Researcher: A helical methionine sits amid the site where this nanobody meets its target, a DUF7736 domain-containing protein from Candidatus Harrisonbacteria.

The target sequence is: MEKKKFHCGDILSIITGRLLSPRRMHGVMDLLHFMTGDNGYGRDIPGASEICANHLLRQFPQLSSYEIEIALLELNKTLMSTPSHSEKKDIVVRWLEKQIKIYGAIFLVSQIPEDEWVEENHKRMIAKKK

The starting nanobody is: QVQLQESGGGLVQPGGSLRLSCAASGRISSDYVASWFRQAPGKEREFVATAGGGDGPTFYADSVQGRFTVSRDNAKNTVYLQMNSLKPEDTAVYYCAILNEDPDYILGFYWGQGTQVTVSS

Folding the sequences together gives this model.
Amino acid sequence: MEKKKFHCGDILSIITGRLLSPRRMHGVMDLLHFMTGDNGYGRDIPGASEICANHLLRQFPQLSSYEIEIALLELNKTLMSTPSHSEKKDIVVRWLEKQIKIYGAIFLVSQIPEDEWVEENHKRMIAKKK
Amino acid sequence: QVQLQESGGGLVQPGGSLRLSCAASGRISSDYVASWFRQAPGKEREFVATAGGGDGPTFYADSVQGRFTVSRDNAKNTVYLQMNSLKPEDTAVYYCAILNEDPDYILGFYWGQGTQVTVSS
């Protein structure tokens, strides 16, 4: 079983749908690539993020807490009411620092087994056809 | 919101070339990640190539390595797939997919509608 360290912001980016990674897109794509295998960039990008988010919440159920949902709602309100891009960046950084204090900065992430990836992606494709 | 428009598909003889385009419109960051996929009749969709965001790396499926080149024009928010030395097994609908961030830090995954490439003698 292969595992790799990722920053809290990498994981929260996939779980919340906000770009919170200190490495930005590189961090998000690194996590998706690792979890889905070497060519994760090419595995149906929308499906990869959805499947990875669900798997991350199974690995780290503390990240599905009511507290993080409330914190995300407050982040969204603050970002929408802030016109300056530089202020938005500071808001996101400070928000992430608060989450790190609660949940930790570094997470040891497991890959999705190949057979599970194939099965979950197939289920998603069938569901979208309805 | 983001919309994707693929173009450049068509009928070509083996050994020929085509250049596919994927033009992204809407609230697009310069940092977006773009990928090309293809699906042949009766087969599952498969990865072709990825153009990484910013200075991120490119990746190619083994079956197209050395024949296909992905590139981007950030001024036009457009990604290209240059396909050379085309073979009948390259016949498929080609799709582009994008991972983007809007100015409110929202990640979005978007999928094009596809463009047909047919390679036949």
């Amino acid at each position: 079983m292969e595992k790799k360290k990722f920053h809290c912001g990498d994981i929260l980016s996939i779980i919340t749908g906000r770009l919170l990674s200190p490495r930005r897109m590189h961090g998000v794509m690194d996590l998706l690539h690792f979890m889905t295998g070497d060519n994760g960039y090419g595995r149906d990008i929308p499906g990869a993020s959805e499947i990875c988010a669900n798997h991350l919440l199974r690995q780290f159920p503390q990240l599905s807490s009511y507290e993080i949902e409330i914190a995300l709602l407050e982040l969204n309100k603050t970002l929408m009411s802030t016109p300056s891009h530089s202020e938005k960046k500071d808001i996101v950084v400070r928000w992430l620092e608060k989450q790190i204090k609660i949940y930790g900065a570094i997470f040891l992430v497991s890959q999705i087994p190949e057979d599970e990836w194939v099965e979950e992606n197939h289920k998603r494709m069938i569901a979208k056809k309805k | 919101q983001v919309q994707l428009q693929e173009s450049g598909g068509g009928l070509v003889q083996p050994g020929g070339s085509l250049r596919l385009s994927c033009a992204a419109s809407g609230r697009i960051s310069s940092d977006y990640v773009a990928s090309w996929f293809r699906q042949a009749p009766g087969k599952e969709r498969e990865f072709v190539a990825t153009a990484g965001g910013g200075d991120g790396p490119t990746f190619y499926a083994d079956s197209v390595q050395g024949r296909f080149t992905v590139s981007r024009d950030n001024a036009k928010n457009t990604v290209y797939l240059q396909m050379n030395s085309l073979k009948p097994e390259d016949t498929a609908v080609y799709y582009c997919a994008i991972l983007n961030e809007d100015p409110d830090y929202i990640l979005g995954f978007y999928w094009g509608q596809g463009t047909q490439v047919t390679v036949s003698s």

How do they fit together?

Modeller: All structures and binding outcomes here are computed estimates, with no measurement behind them. Numbering runs sequentially along each chain, without an antibody scheme. That methionine, target Met25, touches binder Asp31 and Val33 in CDR1, and Leu99 and Leu107 in CDR3. CDR3 also forms backbone hydrogen bonds with target Gly17 and Leu19, while framework aromatics cover the target stretch from Tyr41 to Pro46.

Researcher: The first step mutates the binder with S35G and L99I. What happens?

Modeller: Ser35 in CDR1 grazes target Ile45, and Leu99 rests on target Met25 and Met29. The pair brings a large predicted loss. No reliable pose emerges, so contacts cannot explain it. Glycine may loosen the fold, or isoleucine's branch near the backbone may fit poorly.

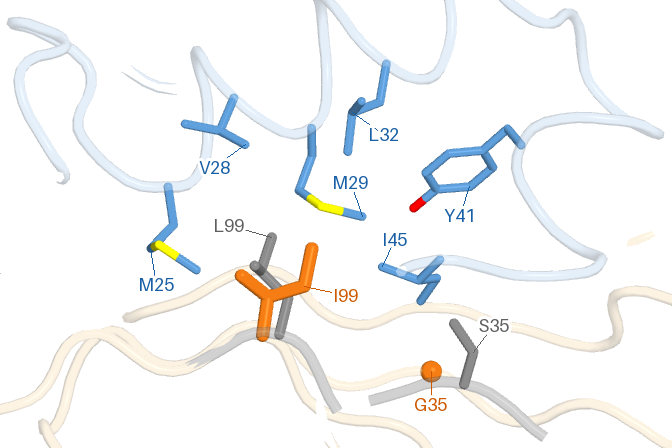
L99I and S35G near target Met25, Met29 and Ile45, with old side chains gray, new ones orange and target residues blue. In every panel, a dashed line is a polar contact in that particular model; the text counts only contacts that most of the models share.

Researcher: What about D55N with L99V?

Modeller: Asp55 in CDR2 has no consistent target contact, while Leu99 touches both target methionines. This variant is expected to be a weaker binder than the start, which remains the current lead. Asn55 makes no lasting contact either, and Val99 reaches only Met25. Valine and isoleucine both branch at the beta carbon, a shape that may not suit this position.

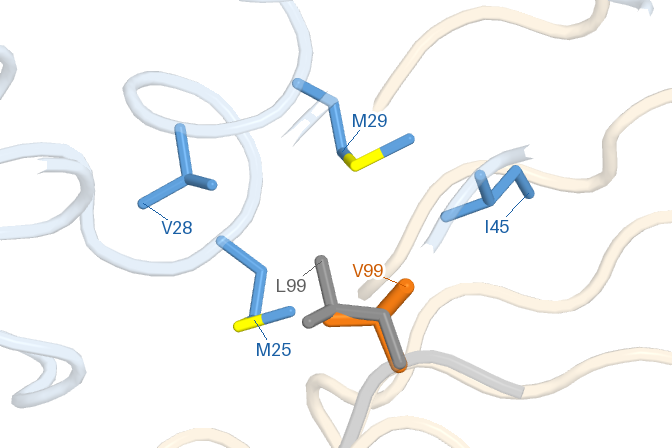
L99V beside target Met25, Val28 and Met29.

Researcher: And G52Y with Y105F?

Modeller: Gly52 in CDR2 has no regular partner. Tyr105 in CDR3 lies against target Lys88 and Val92 and pairs its backbone with target Leu19. The result is a predicted gain, and both mutations enter the current lead. Tyr52 reaches target His26 and Met29. Phe105 keeps the old contacts and adds target His85 and Lys89, though binder Phe37 leaves target Ile45. Filling empty space, removing a hydroxyl from a greasy contact, or both could be responsible.

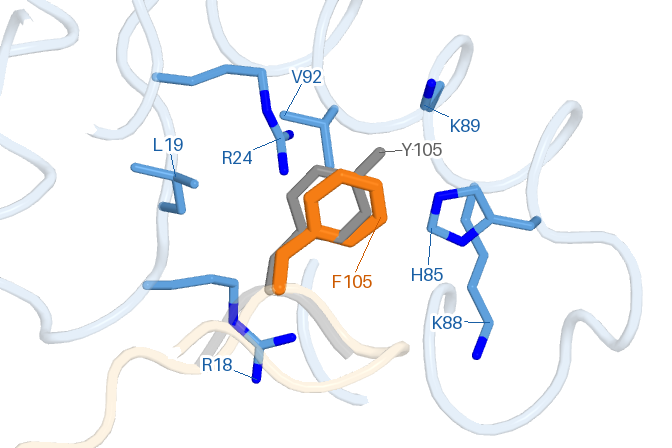
Y105F among target Leu19, His85, Lys88, Lys89 and Val92.

Researcher: How do D31F and L107Y fare on that design?

Modeller: Asp31 forms a salt bridge with target Arg24. Leu107 nestles among target Ser13, Gly17, Arg18, Leu19 and Met25. The variant is expected to be a much weaker binder. Tyr107 retains those neighbours, adds target Val28 and hydrogen-bonds to the Ser13 backbone, but Phe31 finds no stable partner, and contacts around target Met25 and His26 rearrange. Losing the salt bridge or crowding the pocket may outweigh the additions.

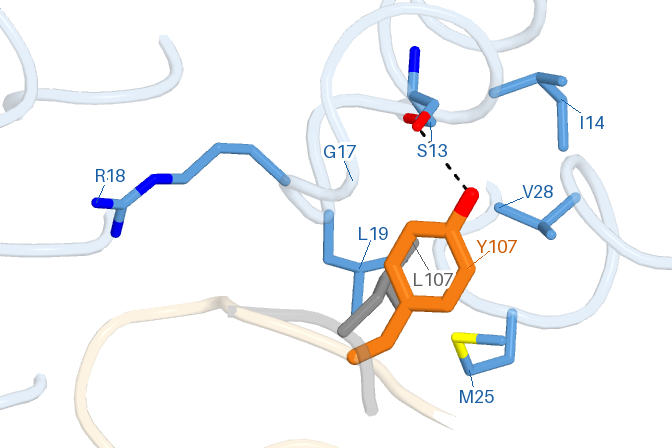
L107Y surrounded by target Ser13, Gly17, Leu19, Met25 and Val28.

Researcher: What comes of L107N and F109M?

Modeller: Leu107 occupies that pocket, and Phe109, also in CDR3, covers target Ile45, Pro46 and Ser49. The predicted loss is large, and the binder cannot be placed with confidence. Burying a polar amide where leucine fits is plausibly costly, as is trading a flat ring for a flexible chain.

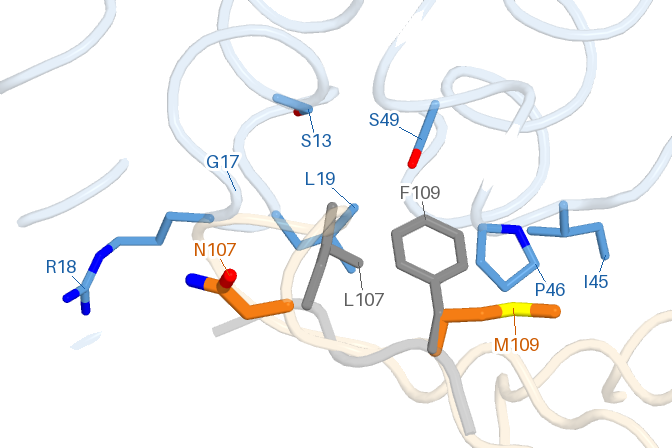
L107N and F109M overlaid on the current lead's pose, near target Gly17, Leu19, Ile45 and Pro46.

Researcher: The next step pairs F59G with E101F.

Modeller: Phe59 in CDR2 leans on target Tyr41. Glu101 in CDR3 touches target Leu19 and forms a salt bridge with target Arg24. Together the mutations give a predicted loss. Gly59 loses Tyr41, and Phe101 contacts target Leu19 and Met25 without the charge pair. The new packing apparently does not repay what is removed.

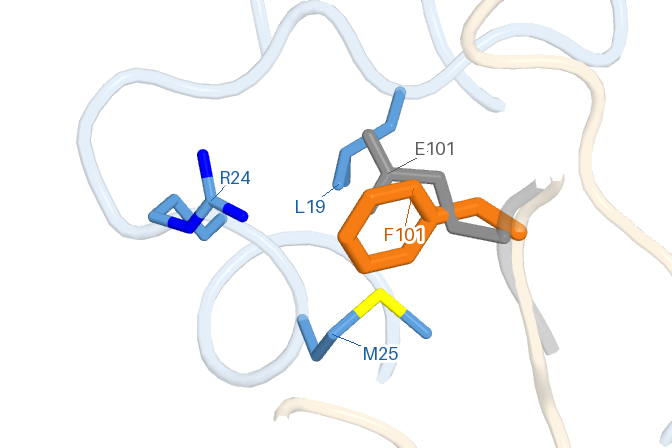
E101F beside target Leu19, Arg24 and Met25.

Researcher: What do F105R and F109L do?

Modeller: Phe105 lies along the target helix from His85 to Val92, and Phe109 on the target's Ile45 and Pro46 patch. A much weaker binder is expected, with no dependable pose to inspect. Arginine may be repelled by target Lys88 and Lys89, and leucine may cover the patch less well than a ring.

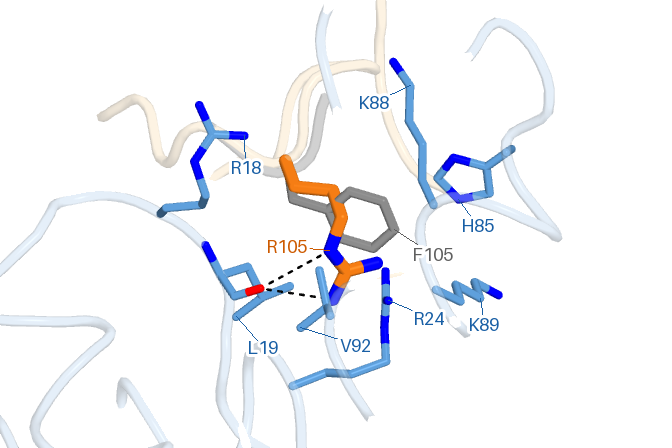
F105R near target His85, Lys88, Lys89 and Val92.

Researcher: And L99M together with F105L?

Modeller: Leu99 contacts target Met25 and Met29, and Phe105 that same helix. Predicted binding is essentially unchanged, so the current lead stays. Met99 keeps both methionines and adds target Val28. Leu105 holds target His85, Lys88 and Val92, along with the backbone bond to Leu19. Both positions seem to accept some other hydrophobic side chains.

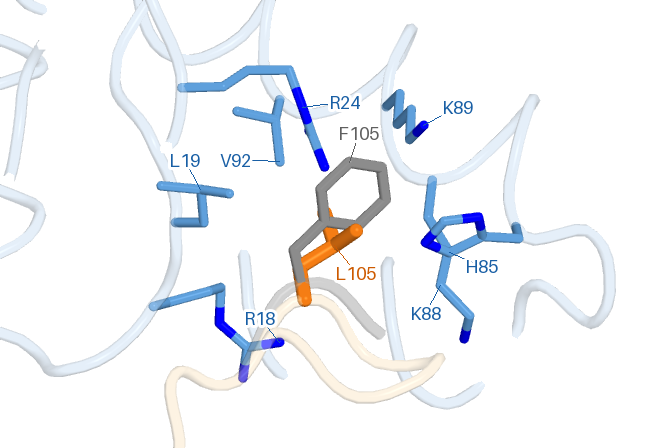
F105L among target Arg18, Leu19, His85, Lys88 and Val92.

Researcher: How about L99F with E101L?

Modeller: Leu99 again starts on the methionines, and Glu101 on target Leu19 and Arg24. This step gives a large predicted loss. Phe99 touches the same target residues as Met99, whereas Leu101 makes no persistent contact. The missing salt bridge is a likely cause, since both replacements of Glu101 accompany losses, although the bulk of Phe99 may contribute.

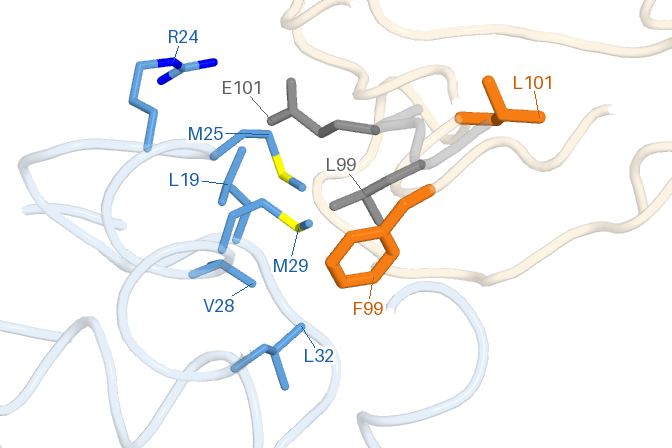
L99F and E101L near target Leu19, Arg24, Met25, Val28 and Met29.

Researcher: What follows from N100M and F105Y?

Modeller: Asn100 in CDR3 only brushes target Met25, while Phe105 sits against the helix carrying target Lys88. The variant is expected to be a far weaker binder. Met100 remains peripheral, and Tyr105 loses target His85. Binder Phe59, Ile106 and Phe109 also let go of target Tyr41, Arg18 and Ser49, respectively. The restored hydroxyl may be unwelcome, or methionine may disturb the loop; this step cannot separate the two.

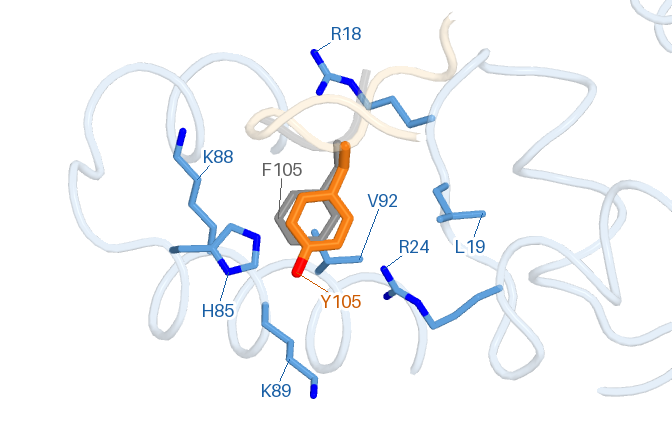
F105Y beside target His85, Lys88, Lys89 and Val92.

Researcher: Next are F105I and L107D.

Modeller: Phe105 and Leu107 supply hydrophobic packing and bond through their backbones to target Leu19 and Gly17. Replacing them produces a large predicted loss and leaves the pose uncertain. Aspartate would have to shed water to enter the leucine's pocket, a probable penalty, though isoleucine may also fit badly.

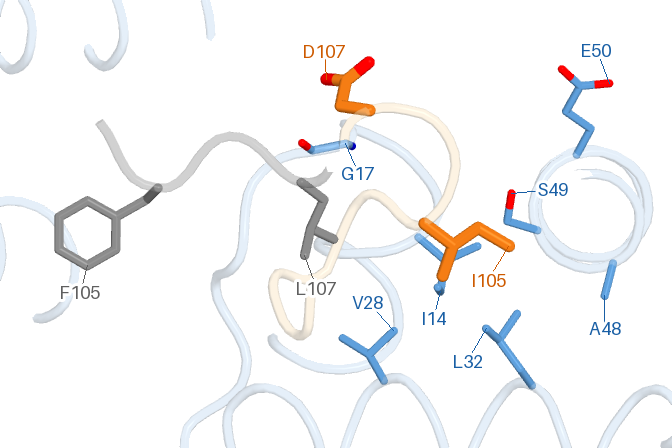
F105I and L107D superposed on the current lead's pose, with target Ile14, Gly17, Val28 and Ser49.

Researcher: What about P103Y and D104W, both in CDR3?

Modeller: Pro103 skims target His85 and Lys88. Asp104 has a salt bridge with Lys88 and a backbone hydrogen bond to target Arg18. Predicted binding stays about level, and neither mutation is kept. The pose shifts, however. Tyr103 has no firm contact, while Trp104 settles among target Ser13, Ile14, Gly17, Met25, Val28 and Ile45. That overlaps the pocket Leu107 uses in the current lead, suggesting that this surface attracts hydrophobic groups in more than one arrangement.

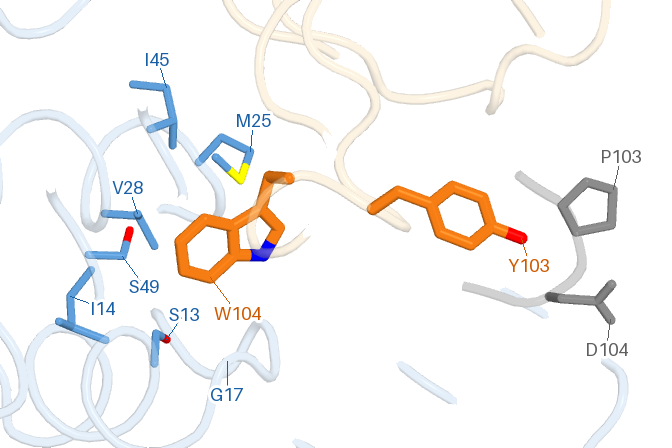
D104W and P103Y, with the old binder laid onto the new pose, near target Ile14, Met25, Val28 and Ile45.

Researcher: And D31Y with F109G?

Modeller: Asp31 pairs with target Arg24, and Phe109 covers target Ile45, Pro46 and Ser49. The expectation is a much weaker binder, for which no trustworthy pose appears. Removing a charge partner and an entire ring presumably undermines two separate parts of the interface.

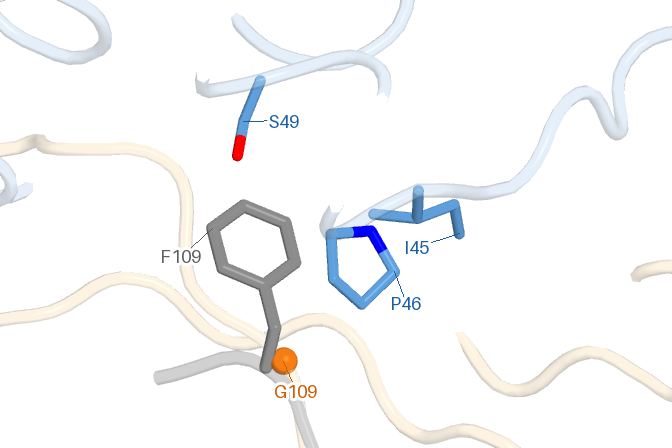
F109G overlaid on the current lead's pose, beside target Ile45, Pro46 and Ser49.

Researcher: How does T50Y with F109H compare?

Modeller: Thr50 in CDR2 hardly reaches target Tyr41, and Phe109 rests on its usual patch. There is a predicted loss. Tyr50 gains packing against target Met29 and Tyr41, while His109 keeps target Ile45 and Pro46 but not Ser49. A smaller, more polar ring may suit that patch less well, though Tyr50 could share the blame.

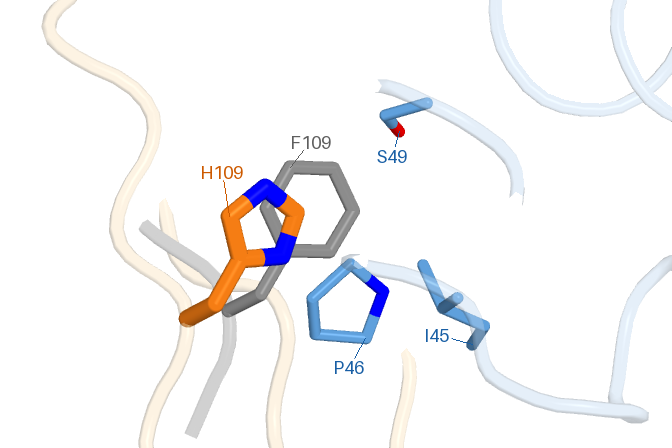
F109H against target Ile45, Pro46 and Ser49.

Researcher: What happens with G53P and D104N?

Modeller: Gly53 in CDR2 has no settled contact, and Asp104 engages target Arg18 and Lys88. This variant is expected to be a stronger binder and becomes the current lead. Pro53 meets target Met25 and His26, with a backbone hydrogen bond to the latter. Asn104 keeps the Arg18 bond and replaces the Lys88 salt bridge with a hydrogen bond. Binder Tyr52 also bonds to target Asp30, although CDR3 gives up some packing on target Met29, Ser49 and His85. Proline may steady CDR2 while adding surface, but neither mutation is tested alone.

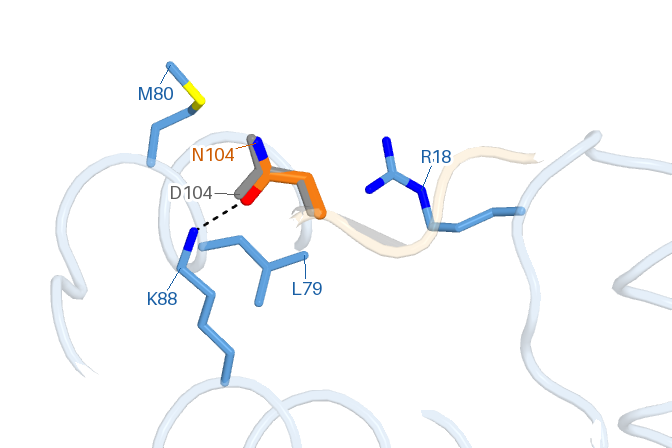
D104N near target Arg18, Leu79, Met80 and Lys88.

Researcher: From there, what do P53Y and F109I give?

Modeller: Pro53 touches target Met25 and His26, and Phe109 now touches target Ile45 and Pro46. The pair gives a large predicted loss, without a credible pose. Tyrosine may remove useful loop rigidity, and isoleucine may be a poor substitute for a flat ring.

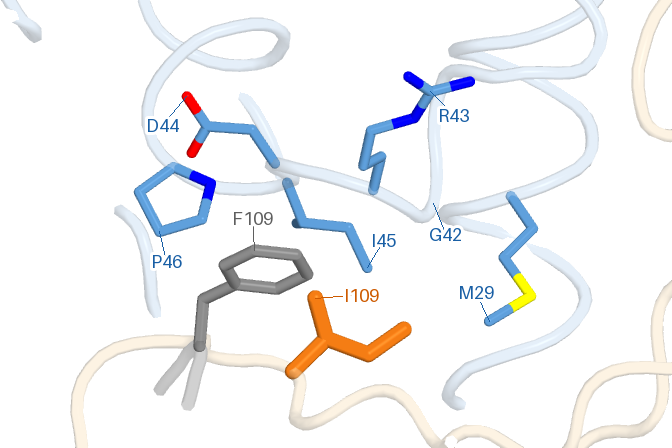
F109I near target Asp44, Ile45 and Pro46.

Researcher: And P57R with N100Q?

Modeller: Pro57 in CDR2 lightly touches target His26, as Asn100 does target Met25. The outcome is a predicted gain, and both mutations are kept. Arg57 forms a salt bridge with target Asp30, while Gln100 has no sustained contact. In the binder framework, Glu44 gains a salt bridge with target Arg43, and Arg45 bonds to that residue's backbone. Better charge pairing is a plausible reason, though Gln100 could help indirectly.

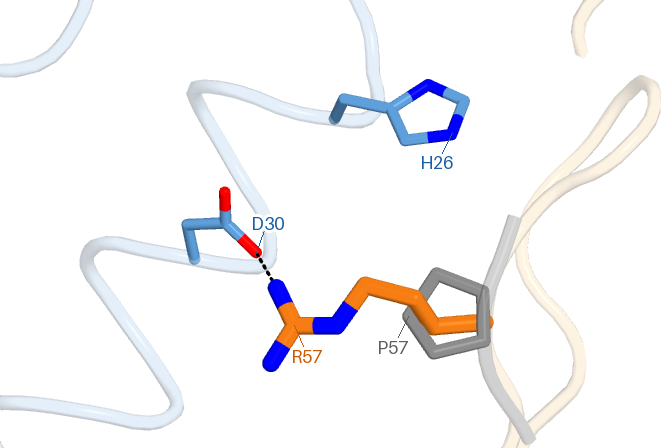
P57R beside target His26 and Asp30.

Researcher: Which design is best overall?

Modeller: That one, carrying G52Y, G53P, P57R, N100Q, D104N and Y105F. It is expected to be a much stronger binder than the start, and its interface is predicted with confidence.

Its sequence is: QVQLQESGGGLVQPGGSLRLSCAASGRISSDYVASWFRQAPGKEREFVATAYPGDGRTFYADSVQGRFTVSRDNAKNTVYLQMNSLKPEDTAVYYCAILQEDPNFILGFYWGQGTQVTVSS

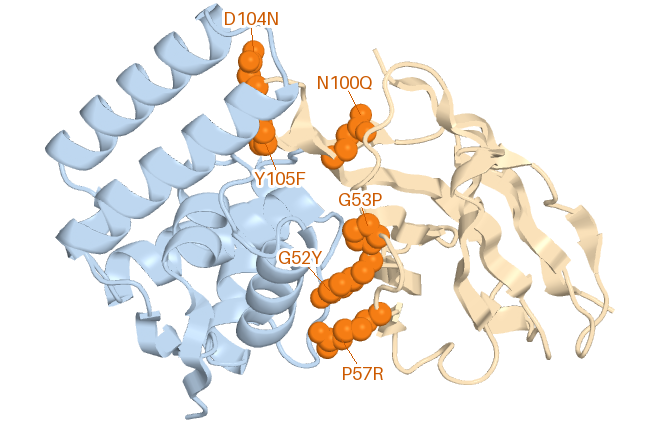
The whole final complex, with the target pale blue, the binder pale orange and side chains that differ from the start as orange spheres.

Researcher: So what does this target want from a binder?

Modeller: The predictions favor a hydrophobic CDR3 bordered by matched charges. Binder Leu107 fills the pocket by target Leu19 and Met25, and Phe109 covers target Ile45 and Pro46. Phe105 lies on target Lys88 and Val92, and Leu99 on Met25, with leucine at 105 and methionine at 99 tolerated together. Backbone bonds to target Gly17 and Leu19 hold the loop in place.

Around that core, they favor binder Tyr52 and Pro53 against the helix carrying target His26, acids at binder positions 31 and 101 for target Arg24, and binder Arg57 for target Asp30. Framework aromatics and charges cover target Tyr41 through Ile45.

They disfavor asparagine, aspartate or tyrosine at binder position 107, beta-branching at 99, arginine at 105, replacing Phe109, and trading the Arg24 salt bridges for hydrophobic bulk. Because the mutations come in pairs, each preference for a single position remains an inference.